Designing a minibinder against FosB

The target is the metallothiol transferase FosB from Hyphomicrobiales.

Target sequence: MDAPGINGIVETAVYVDDFASAHDFYGEFLGLRRVVEGERMHGYDVGPNQMLLVFRRGVCREDVESPYGMVPGHSTDGPSHFAFAISRSALIEWREYLEEKKVAISSEVRWPQGGVSLFFHDPFGNVVELATPGLWPNYQD

Starting binder sequence: GEEEVRRLLRLTEIALEMMKRKIREGKADRDIKNLYEAMKEFYEKYKEIPTPAAIKVLRVMVRLYGMGMGFSALNVNAVIRRR

A model of the two together, with the target as the first chain:
């Protein structure tokens, strides 16, 4: 039996130490709309079928039981990495915006397939990437 | 379809009963109390004739409950506009 198939990634988790600083970055600076706030997690709308879940570090280590089933615990030590998609036409504007807002661009990479990645950090050291099409064979114009 | 909506309503009822018990026993934090009150309001208003918007909001609340989460704020308009 072959694997039945996966249709994509519907959520990405990032772990933070302080929700106010996280919202200043993900909500205000990056412009993501916050959908839900709680003591353990804030959820942000990133686009169709895609959420960014911002978890307070260390508070979800334990499994969660409910009548629906069990959700396994999760956590990370140290920074993680993920990428947002941006259009090619937005690249120049994002570079200017990052400079205007005093967010240091850690690296700019021009990929052999023609895409560009801008790398920087959130306040907690997580590596944030903005990537244009031309990064992966299935991420093209 | 209709079967998925009926399942959602049953899941909503289960969540409401469990949270109500927690609240009665003094074991619910503020986030869970907020989830309970919001979920109850939407369930009671829409259980007979659920609109597509109400279904989207209930799905988010049921998922939050299943994750062991409540909320201090829920942006209902943002939930409704999601794909």

Every structure and binding change described here is computed from modelled interfaces rather than measured.

What does R63E, a charge reversal in the binder's third helix, do? It ranks far worse than the starting design, which remains the reference, meaning the best design so far. R63 has no steady target contact here and the mutant cannot be placed reliably, so contacts do not explain the drop. Repulsion from nearby target E11 is one possibility.

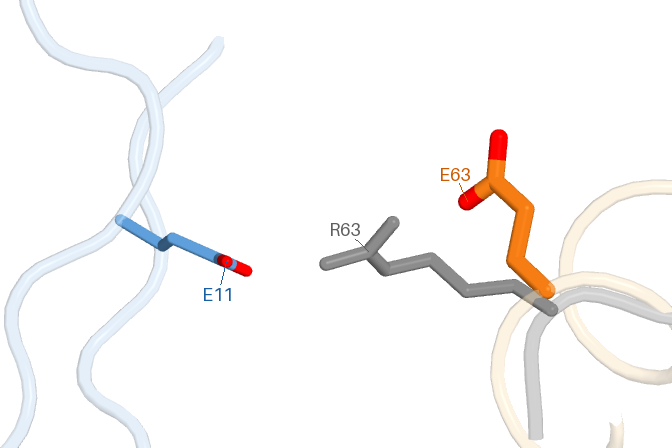
R63E is overlaid on the earlier design's pose near target E11, with the old side chain gray, the new one orange and target residues blue. The close-ups each come from a single predicted structure, whose polar contacts are dashed; the text counts only contacts that most of the models share.

How does M18F in the first helix fare? It is predicted to boost binding greatly and becomes the reference. Both side chains rest against target P67, and binder Y65 now also meets target S66. Aromatic rings often stack well on proline, which may be why phenylalanine outdoes flexible methionine.

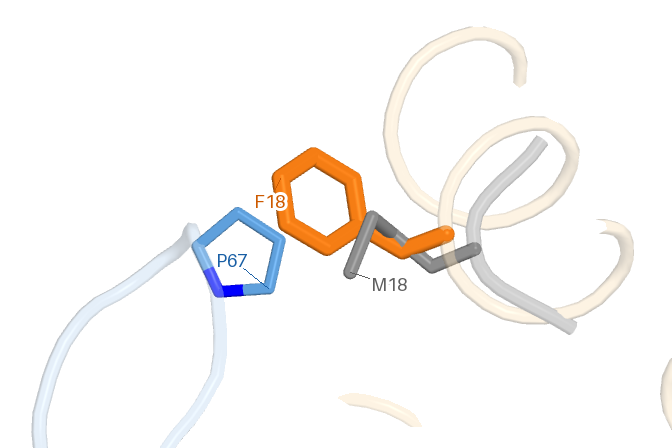
M18F is shown beside target P67.

What comes of A73N in the binder's strand? The ranking is about the same, so alanine stays. Asparagine keeps the packing and the backbone hydrogen bond with target E37, and adds a hydrogen bond of its own. That bond may only repay the cost of taking polar groups out of water.

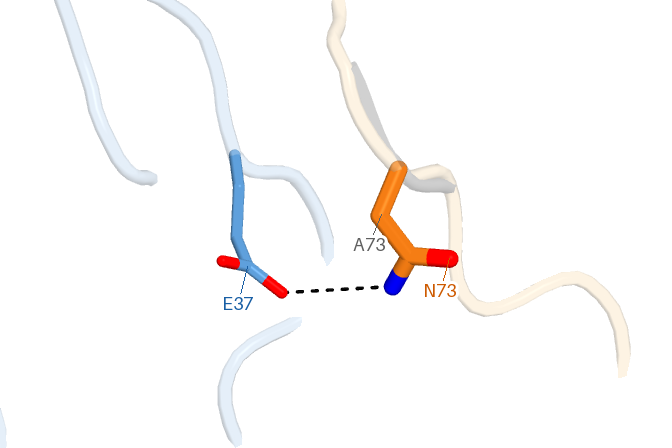
A73N appears with target E37.

What if the first helix takes F18Q? Predicted binding is far weaker, and F18 is retained. The ring that lay against target P67 gives way to a polar amide, and no dependable bound arrangement emerges. This suggests that the proline needs a nonpolar partner here.

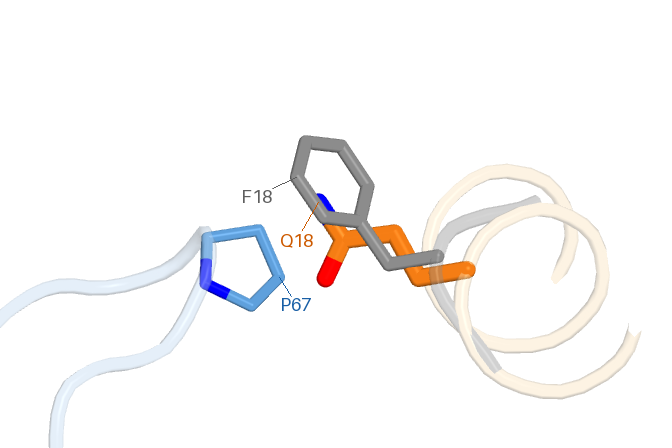
F18Q is drawn next to target P67.

Where does D31G, in the second helix, rank? It falls far below the reference and is dropped. D31 lies against target G38 and E39 and hydrogen bonds to the E39 backbone, despite their like charges. With glycine, the binder's placement becomes uncertain, perhaps because those contacts are missing or the helix is looser.

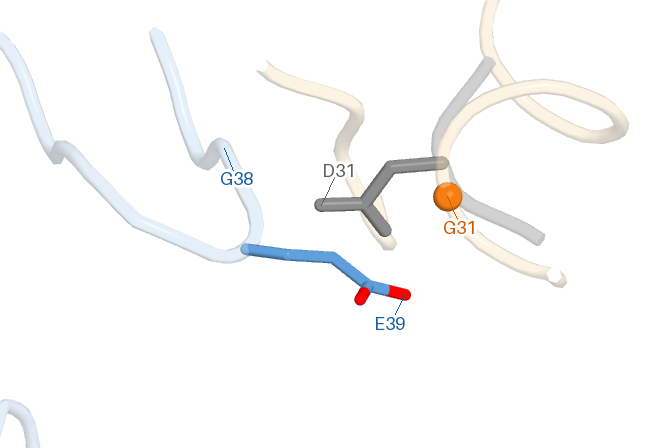
D31G is shown with target G38 and E39.

What is the effect of Y65A in the third helix? This mutation ranks better and is carried forward. Tyrosine touches target S66, P67 and Y68, whereas alanine reaches only P67. However, binder A15 now meets P67, and binder F18 extends to target E65 and S66, although binder F71 leaves target V36. Removing bulk may let the first helix settle closer.

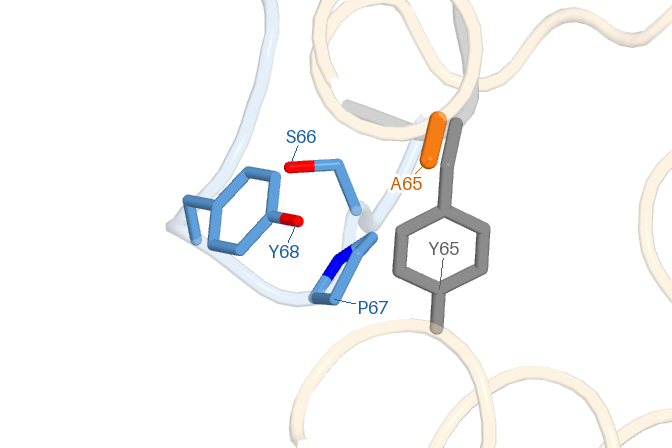
Y65A appears alongside target S66, P67 and Y68.

How does A73N behave on this new reference? Predicted binding is again essentially unchanged, and the mutation is left out. The backbone pairing and packing with target E37 persist, the extra hydrogen bond returns, and binder R83 gains contact with target P48. Added contacts need not make a better design.

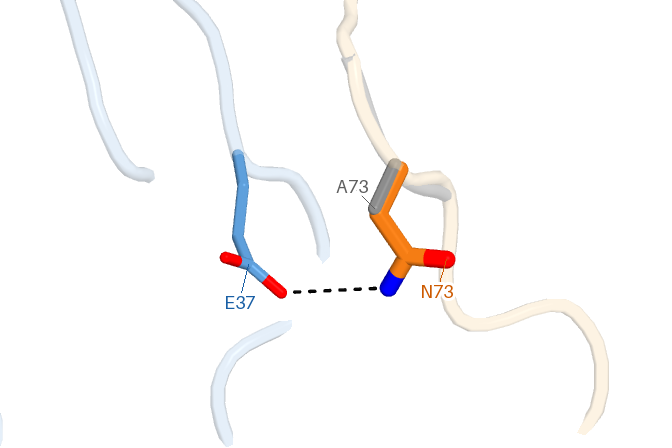
A73N is pictured beside target E37.

What happens with D31A in the second helix? It is predicted to diminish binding sharply, so D31 stays. Alanine still touches target E39 but loses the hydrogen bond to its backbone and the contact with target G38. The interface also shifts: binder V60 meets target V36, binder M67 meets target F55, and binder G70 pairs with the E39 backbone. Meanwhile, binder S72 loses a hydrogen bond to target E37, and binder N75 lets go of target V35. Since helix-friendly alanine suffers as glycine does, the aspartate's own contacts probably matter.

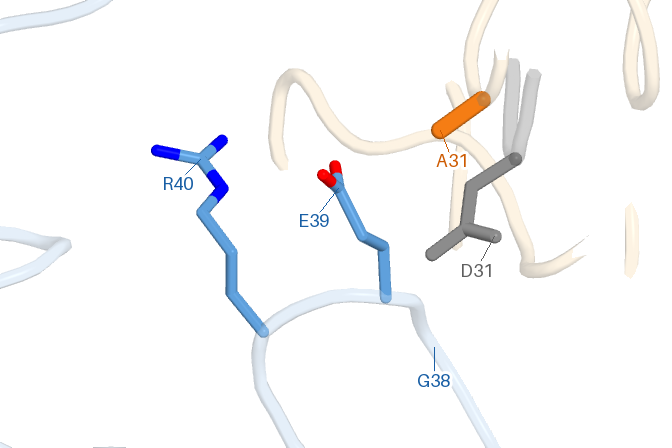
D31A is shown with target G38, E39 and R40.

How does L11D, which puts a charge in the first helix, compare? It ranks about level with the reference, which keeps leucine. Either residue lies against target Y68 and hydrogen bonds to it through the binder's backbone, so this contact seems to depend little on leucine's oily side chain.

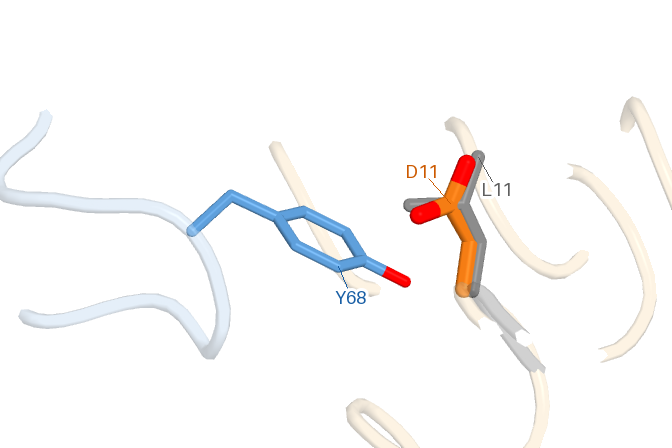
L11D is drawn beside target Y68.

What does M19H do in the same helix? Predicted binding is stronger, and histidine joins the reference. Methionine has no consistent contact with the target, and histidine only grazes target P67. So faint a contact does not explain the gain.

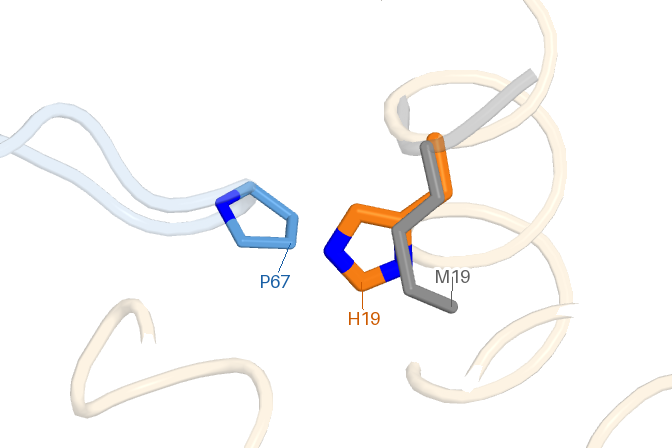
M19H appears near target P67.

What follows from R82M in the binder's terminal loop? The design ranks better, and this step is kept. Arginine's salt bridge to target D45 is exchanged for methionine packing against target V35 and M51. Binder A78 also gains contact with V35, and binder R81 with target R33. Covering this nonpolar patch is plausibly worth more than an ion pair that competes with water.

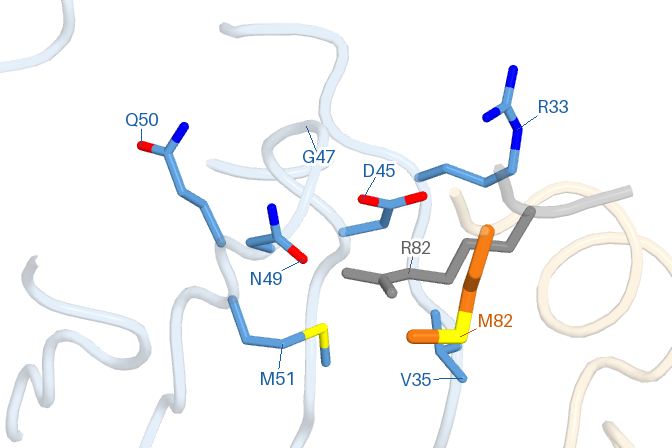
R82M is shown among target R33, V35, D45, G47, N49, Q50 and M51.

And R81S, next door in the fourth helix? It makes no appreciable difference to the ranking and is not adopted. Arginine presses against target R33, bringing positive charges together, while serine hardly reaches it. Reduced repulsion and lost packing may cancel out.

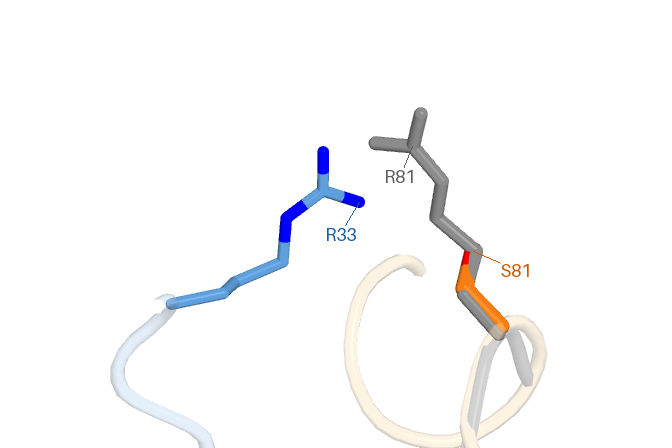
R81S is pictured with target R33.

What does the strand mutation A73K bring? Predicted binding holds about steady, and the reference is unchanged. Like alanine, lysine lies against target E37 and pairs with its backbone, but no salt bridge appears. Placing opposite charges on neighbouring strands does not ensure that they engage.

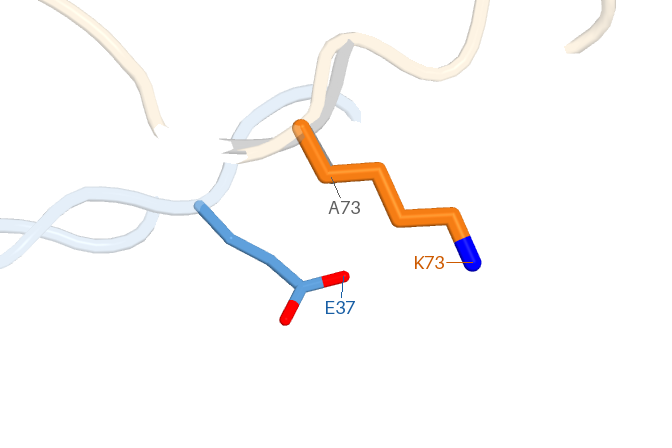
A73K is drawn next to target E37.

How does K22R in the first helix rank? It comes out about even, so lysine remains. Both residues form a salt bridge with target E65, which suggests that either long, positive side chain can serve.

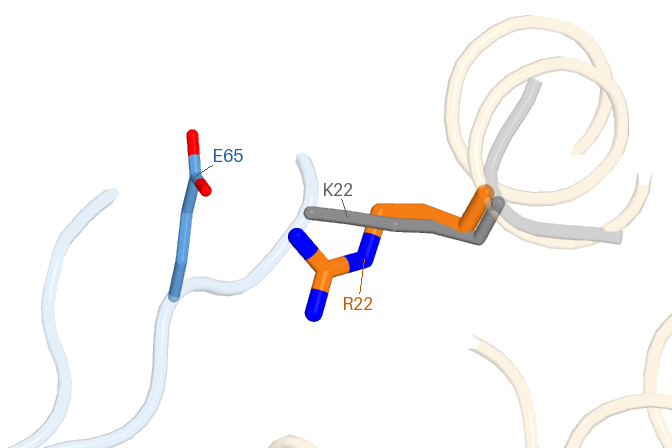
K22R appears with target E65.

What about K22G at the same position? This step ranks far worse and is discarded. Glycine has no side chain to bridge to target E65, and the modelled complex is no longer reliable. Read alongside K22R, this points to a need for the positive charge, though glycine may also destabilize the helix.

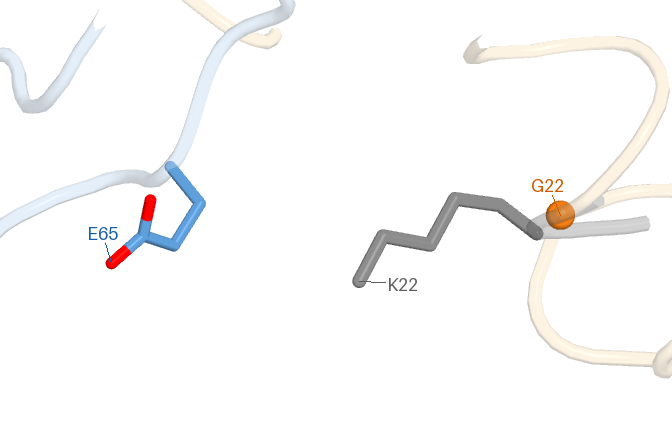
K22G is shown near target E65.

What happens when A65Y returns tyrosine to the third helix? The mutation is predicted to diminish binding, and A65 stays. Tyrosine touches only target P67, as alanine does, while binder H19 comes to rest on that proline too. No lost contact accounts for the result, but it agrees with Y65A in suggesting that the large ring fits less comfortably.

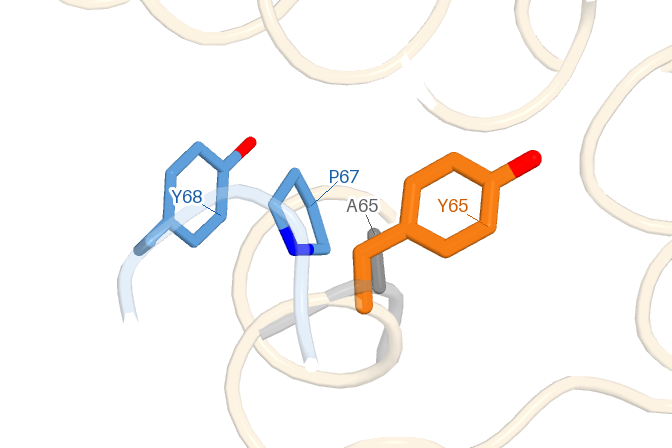
A65Y is pictured beside target P67 and Y68.

Where does A73S leave the design? It ranks much the same, and alanine is retained. Serine preserves the strand's packing and backbone hydrogen bond with target E37. With asparagine and lysine also neutral, this position appears to work mainly through its backbone.

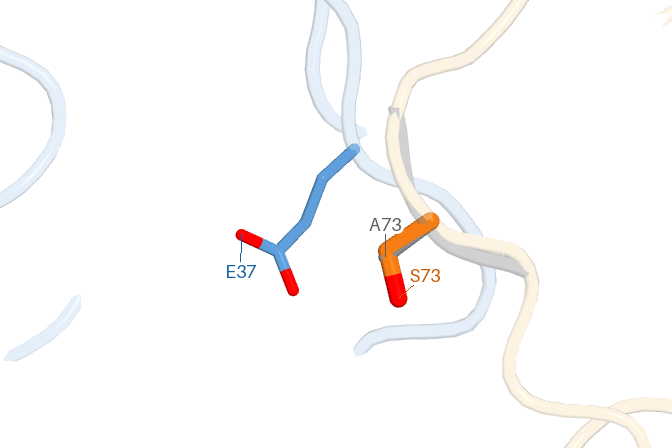
A73S is drawn with target E37.

What is the result of L64F in the third helix? Predicted binding is weaker, so leucine stays. Phenylalanine keeps leucine's contact with target V36 and also reaches target M41, but binder N75 loses its hydrogen bond to the backbone of target R34. The larger ring may nudge the neighbouring segment out of place.

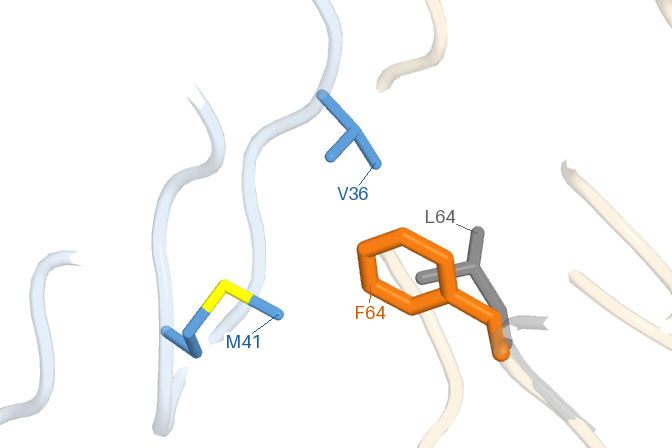
L64F appears alongside target V36 and M41.

The best design overall carries M18F, M19H, Y65A and R82M. It ranks far better than the start, and its interface is predicted with confidence.

Final binder sequence: GEEEVRRLLRLTEIALEFHKRKIREGKADRDIKNLYEAMKEFYEKYKEIPTPAAIKVLRVMVRLAGMGMGFSALNVNAVIRMR

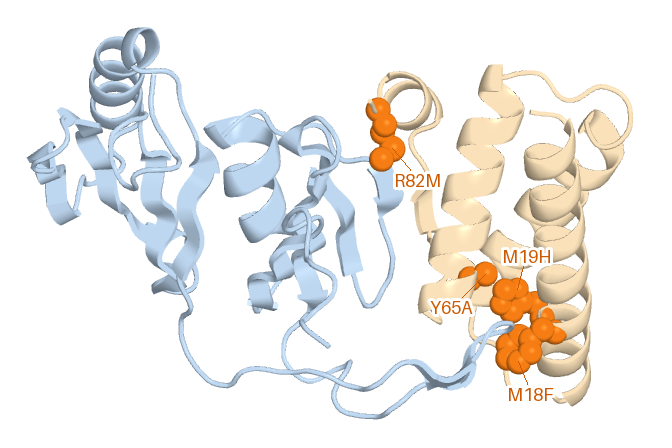
The whole final complex is shown with the target pale blue, the binder pale orange and the side chains that differ from the start as orange spheres.

What, then, does FosB want from a binder? Around target P67, the predictions favor an aromatic ring at binder position 18 and small alanine over tyrosine at 65. Histidine is preferred to methionine at 19, for unclear reasons. They also favor lysine or arginine at 22, facing target E65, aspartate at 31, against the backbone of target E39, and nonpolar methionine at 82, over target V35 and M51. Binder R63, which forms a salt bridge with target E11 in the final model, is worth keeping, as is L64 against target V36.

Binder residues 72 to 75 run along the backbone of target V35 to E37, and binder M69 nestles against target R40, M41 and F55, although of these binder positions only 73 is varied. It tolerates every replacement tried, as do 11 and 81. The predictions argue against glutamine at 18, glycine at 22, glycine or alanine at 31, glutamate at 63, and bulky rings at 64 or 65.